# A helical minibinder against a Flavobacterium RelE/ParE toxin

The target was a RelE/ParE family toxin from a type II toxin-antitoxin system of Flavobacterium, and the starting design was a 63-residue minibinder with two helices.

Target sequence: MVKEVVWSEIAELQIKLISELYELQSSKLKAKNLIKEIVTSSMVLKKFPELGTKQEVYPARNYYYRYILTGHYKLIYFISNQSIVIATVFDTRQNPEKLNIFLNENF

Starting design: QSLLDAIREQISFSRDYAARVKRRREDDGDDDEEVSDRIERVEEALDKLDDLLDAAAGREERQ

Predicted structure:
Amino acid sequence: MVKEVVWSEIAELQIKLISELYELQSSKLKAKNLIKEIVTSSMVLKKFPELGTKQEVYPARNYYYRYILTGHYKLIYFISNQSIVIATVFDTRQNPEKLNIFLNENF
Amino acid sequence: QSLLDAIREQISFSRDYAARVKRRREDDGDDDEEVSDRIERVEEALDKLDDLLDAAAGREERQ
């Protein structure tokens, strides 16, 4: 049975924040397309739940956090018995110079 | 928790960004009401996230 993708309440609010910030920087249409891209990319986890890279920085005792990247956003998730839970979404553009260094050193 | 701390840091960066946009608009004399409304929505979303993170942190510590 394929596990469903579920978004945590925190992740849902982060998506709302990303949408509002992108509207501030660009346009409503571009923000809508960005959110659609993020949600669509998360659906690949239904078929390939272990696709994401293990996130060793934030260990959890009962499961491993993993992540995938979609554009400039990092989707952090874990796999439970019932579902694939998107725990949080980070906007990697908040500090682009430090972020580029981080990505080069850790990926 | 460590992940909750990372999320709080992202909220702080976003809040600083919104504040810089607001200050630059005041310096430039930009009074576009639509942009002001968008900034308010960003600040409201950040406040809601802080509340959610506070509730999550309190729940974990008390349990």

The binder's first helix lay across a target strand, with L3, A6, I7 and Q10 gathered around target F90, and continued to Y17, which met target L21 and Q25. Its second helix ran alongside the target helix spanning E9 to L24, touching it with residues from R38 to L53.

Every structure and binding outcome here was computed, and none was measured. Each mutant was compared with the baseline, the best design up to that point.

## The face around target E20 and L24

The first mutant changed Y to A at position 17, R to Y at position 38 and R to F at position 41. Binder Y17 had rested on target L21 and hydrogen-bonded to Q25, R38 had touched target E23 and L24, and R41 had formed a salt bridge with target E20. Swapping in these edits left a far weaker predicted binder, with no reliable placement on the target. Losing a ring and two positive charges beside an acidic patch could each have contributed.

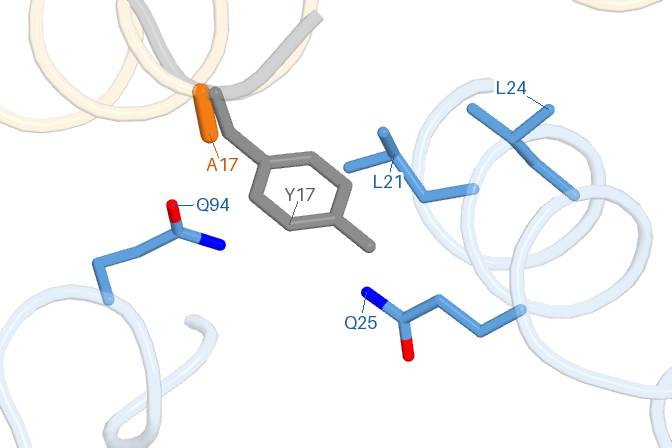
Y to A at position 17, laid onto the earlier pose near target L21, L24 and Q25, with the old side chain gray, the new one orange and target residues blue. Each close-up shows one of several predicted models, with close polar atoms joined by dashes; the discussion ignores those that don't recur across predictions.

The next combined A to D at position 6, R to N at position 41 and V to W at position 42. Binder A6 had touched target Y58 and F90, R41 had paired with target E20, and V42 had sat against target E20 and L21. As a result of these edits, predicted affinity fell steeply, and the pose was uncertain. A charge against aromatic rings, a lost salt bridge and an oversized tryptophan were all plausible causes.

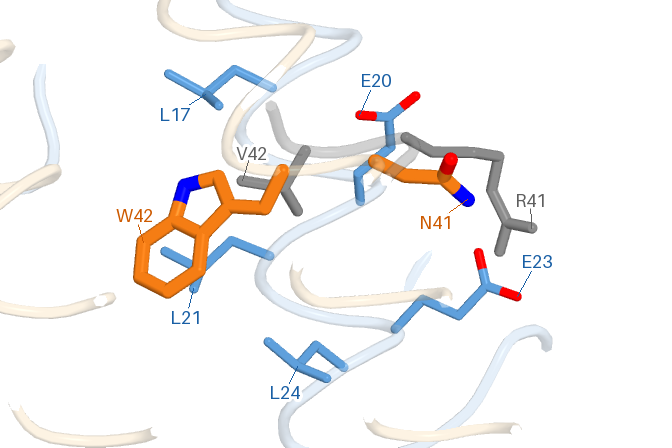
V to W at position 42 and R to N at position 41, near target L17, E20 and L21.

Another mutant changed Q to M at position 1, which had no stable target contact, and V to A at position 42, opposite target E20 and L21. Its predicted affinity came out far ahead, and it became the baseline. Binder A42 touched only target L21, while M1 grazed target Y58. Nearby, binder L3 traded its packing against Y58 for a backbone hydrogen bond and reached target V57. A smaller residue at 42 may have let the helix settle better, although neither edit was tested alone.

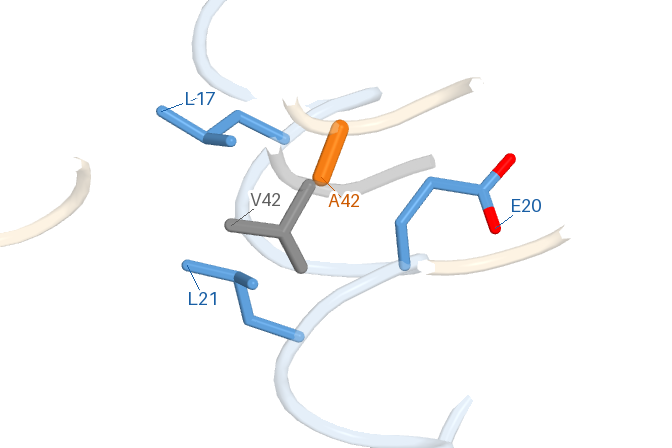
V to A at position 42, near target L17, E20 and L21.

Next came R to T at position 38. In the new baseline, this arginine lay on target E23 and L24 and formed salt bridges with E20 and E23, but also approached the like charge of target K28. Once threonine was introduced, the design became a tighter binder in the model, and the edit was kept. T38 fitted against target E20, E23 and L24, while binder Y17 reached target L24 and M1 reached target K98. Compact packing and relief from repulsion apparently outweighed the lost salt bridges.

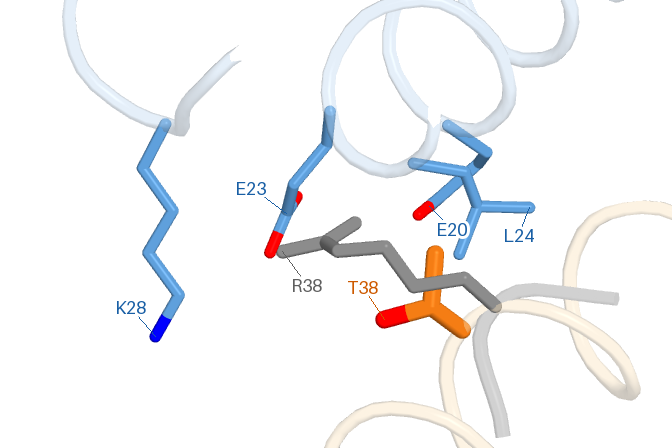
R to T at position 38, among target E20, E23, L24 and K28.

## The F90 patch and the hydrophobic stripe

Three leucines were then replaced: L to M at position 3, L to M at position 46 and L to Y at position 53. Binder L3 had touched target F102 and hydrogen-bonded to Y58 through its backbone, L46 had rested on target L17, and L53 had skimmed target I10. This mutant was predicted to bind less strongly and was set aside. M3 met target V57, Y65 and F102 without the backbone bond, M46 stayed on L17, and Y53 leaned on I10. The added packing evidently did not compensate, perhaps for the missing bond or for methionine's greater flexibility.

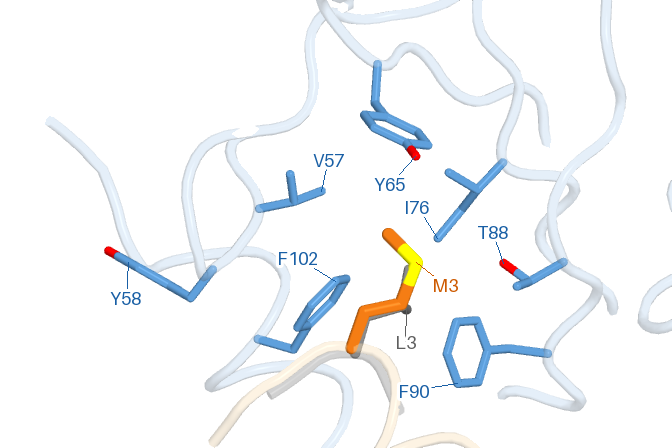
L to M at position 3, near target V57, Y58, Y65, F90 and F102.

A further mutant carried A to P at position 6, A to Y at position 18 and R to Q at position 41. Binder A6 had lain against target F90, A18 had no regular target partner, and R41 had bridged to target E20. The computed verdict was binding greatly weakened relative to the baseline, and no dependable pose emerged. Proline may have disrupted the first helix, and glutamine could not supply the salt bridge, but their effects were inseparable from that of the tyrosine.

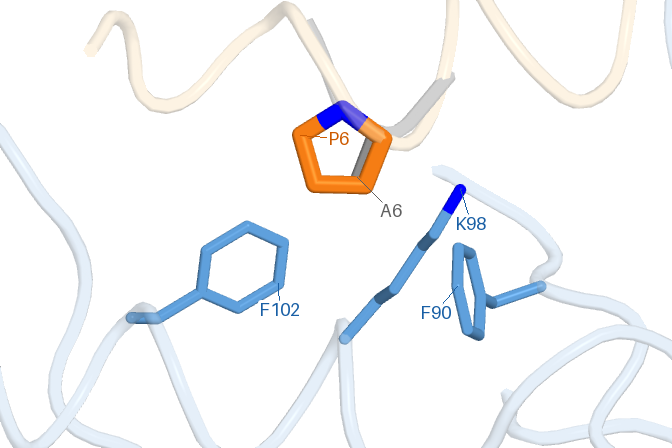
A to P at position 6, laid onto the earlier pose near target F90, K98 and F102.

The edit L to A at position 49 shortened a side chain nestled among target I10, L13 and Q14. With alanine swapped in, the design ended up a much weaker predicted binder that could not be placed with confidence. Since nothing else had changed, the leucine appeared to be an anchor, filling a hydrophobic space that a methyl group could not.

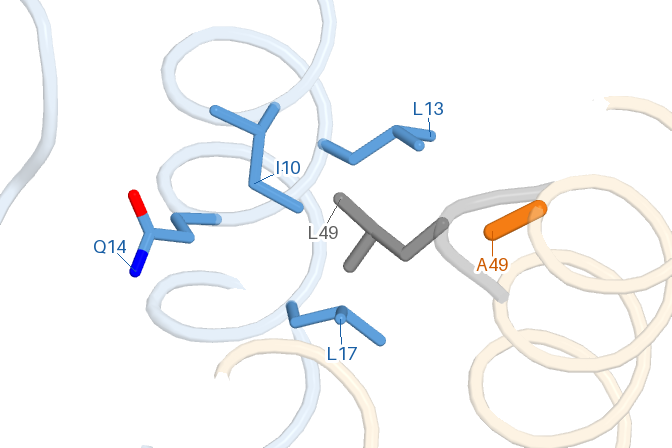
L to A at position 49, facing target I10, L13, Q14 and L17.

## The middle of the first helix

The following mutant changed F to M at position 13, S to Q at position 14 and G to A at position 58. Binder F13 had touched target Q94, S14 had only brushed target L17 and L21, and G58 had no lasting target contact. With these edits, predicted affinity increased, and all three entered the baseline. Binder M13 now met target N95 and binder Q14 lay against target L17 and L21, although Y17 lost target L24. A58 remained off the interface. Glutamine's longer reach may have filled a gap, and alanine may have steadied the second helix, but no edit could be credited individually.

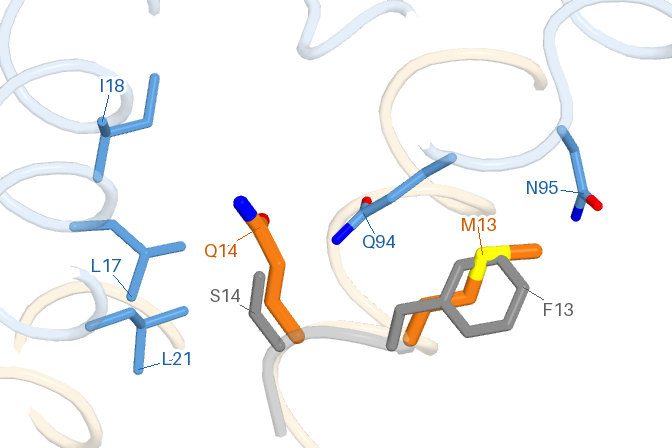
S to Q at position 14 and F to M at position 13, near target L17, L21, Q94 and N95.

## The rim of the interface

One mutant paired S to T at position 2, which had no consistent target contact, with A to L at position 45, which rested on target L17. Its predicted affinity came out about even with the baseline, which was retained. T2 found no steady partner. L45 reached target K16 as well as L17, but binder K48 lost target L13, so the gain and loss may have cancelled.

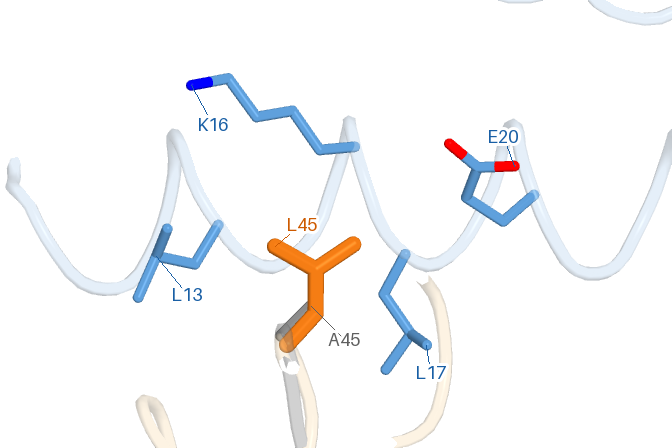
A to L at position 45, near target L13, K16, L17 and E20.

S to T at position 2 was also combined with S to L at position 36 and K to R at position 48. Of the old residues, only K48 had a regular target contact, with L13. Once these edits were introduced, the modelled binder was neither appreciably tighter nor weaker, and they were dropped. T2 touched target P59, L36 stayed clear of the target, and R48 kept L13. Such conservative or peripheral changes probably left the main packing intact.

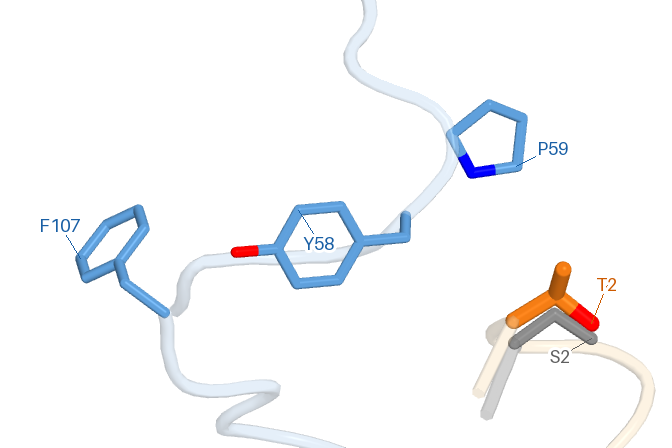
S to T at position 2, near target Y58, P59 and F107.

S to T at position 2 was then made alone, replacing the unengaged serine. This mutant was expected to bind about as strongly as the baseline and was not adopted. T2 now grazed target I101. Its changing partners across mutants suggested a mobile chain end that contributed little.

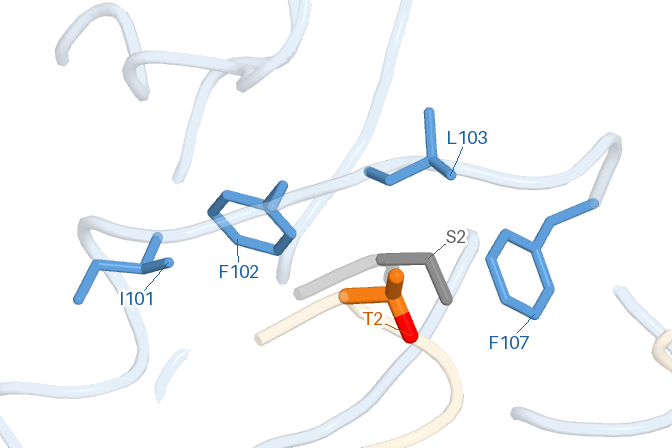
S to T at position 2, near target I101, F102, L103 and F107.

## The pocket around target I10

The edit L to Y at position 49 put an aromatic ring where leucine had met target I10, L13 and Q14. The prediction was for sharply weakened binding, and the baseline stood. Y49 kept those neighbours, added target L17, and hydrogen-bonded to target Q14 and the backbone of I10, while binder Q10 lost its packing on target D91. The richer contacts did not explain the decline. Together with the alanine result, it suggested a site closely matched to leucine's size and nonpolar shape.

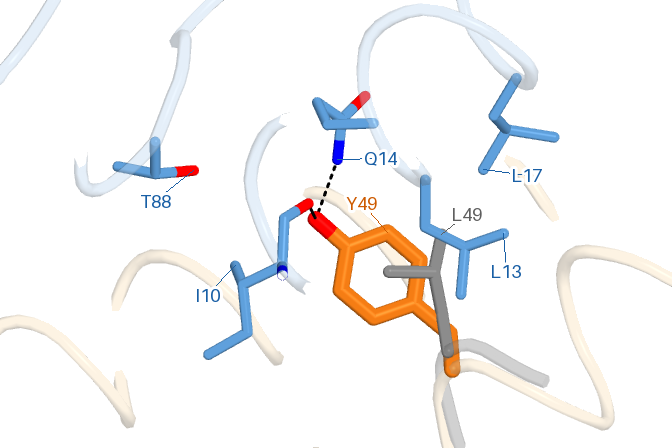
L to Y at position 49, among target I10, L13, Q14 and L17.

Another mutant joined I to W at position 7, M to H at position 13 and R to N at position 41. Binder I7 had lain on target T88 and F90, M13 on target N95, and R41 had paired with target E20. Swapping in the three gave a far weaker predicted binder. W7 added target I10 and a hydrogen bond to T88, H13 only skimmed target Q94 and N95, and N41 touched E20 without a salt bridge. Crowding by tryptophan or loss of the charge pair may have been responsible.

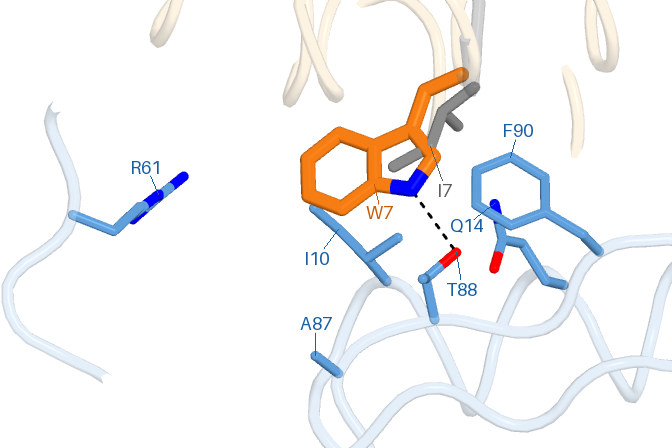
I to W at position 7, near target I10, T88 and F90.

## The charged edge beside target L13 and L17

The edit A to S at position 45 added a hydroxyl to the residue resting on target L17. As a result, predicted affinity roughly held, and the baseline was unchanged. S45 kept L17 and hydrogen-bonded to target K16 and E20. Near the solvent, these bonds may merely have replaced bonds to water.

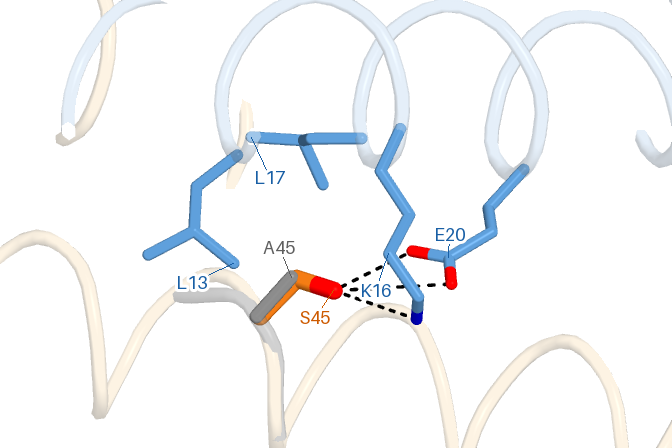
A to S at position 45, near target K16, L17 and E20.

K to R at position 48 was tested alone, where lysine had lain against target L13. The mutant's computed affinity came out about level with the baseline, and lysine stayed. R48 retained L13 and formed a salt bridge with target E9. That bridge had been absent from the earlier mutant carrying R48, so it was probably loose and worth little.

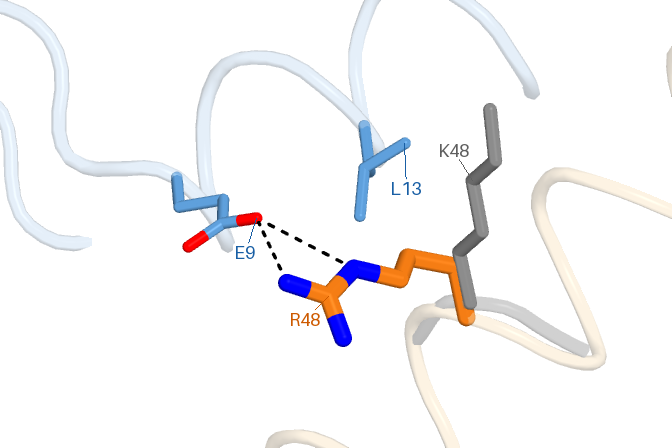
K to R at position 48, beside target E9 and L13.

A to L at position 45 was also made alone, enlarging the side chain on target L17. With leucine introduced, the design was predicted to be neither much tighter nor much weaker, and alanine stayed. Again L45 reached target K16 and L17 while binder K48 lost target L13. The similar results for alanine, serine and leucine suggested a tolerant, partly exposed position.

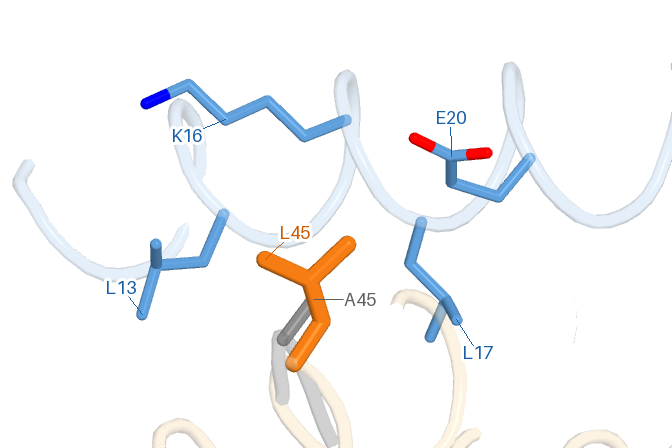
A to L at position 45, near target L13, K16, L17 and E20.

## The whole interface

The best design carried six edits: Q to M at position 1, F to M at 13, S to Q at 14, R to T at 38, V to A at 42 and G to A at 58. It was predicted to bind far better than the start, with a confidently modelled interface.

Final design: MSLLDAIREQISMQRDYAARVKRRREDDGDDDEEVSDTIERAEEALDKLDDLLDAAAAREERQ

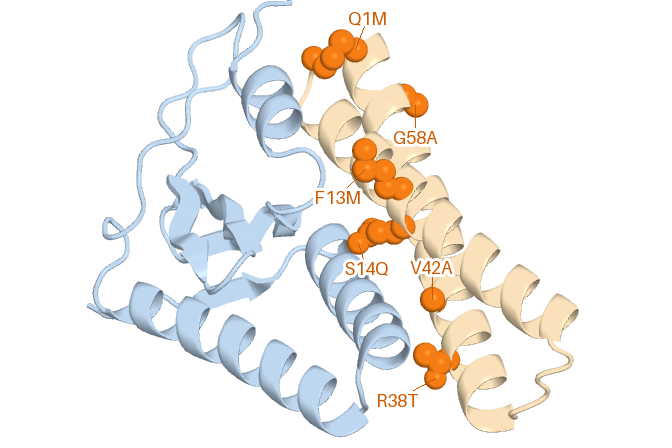
The final complex, with the target pale blue, the binder pale orange and the side chains that differ from the start as orange spheres.

The predictions favored a binder that covered two target surfaces. On the strand, binder L3, A6, I7 and Q10 surrounded target F90, with Q10 hydrogen-bonding to the backbone of D91. Along the target helix, binder L52, L49, L46, Q14, Y17 and I39 covered the hydrophobic stripe of I10, L13, L17, L21 and L24.

The clearest preferences were for leucine at binder position 49, over both a smaller and an aromatic residue, and compact threonine over arginine at 38. Alanine at 42, glutamine at 14 and methionines at 1 and 13 were favored only in combinations. Arginine at 41, paired with target E20, appeared worth keeping, since every mutant lacking it fared far worse, though all carried other edits. Positions 2, 45 and 48 tolerated the substitutions tried, without benefit.

With the same caution about combined edits, the predictions argued against tryptophan at 7 or 42, aspartate or proline at 6, and removal of the ring at 17. Overall, they favored side chains sized to the available space, and additional contacts alone did not signal stronger predicted binding.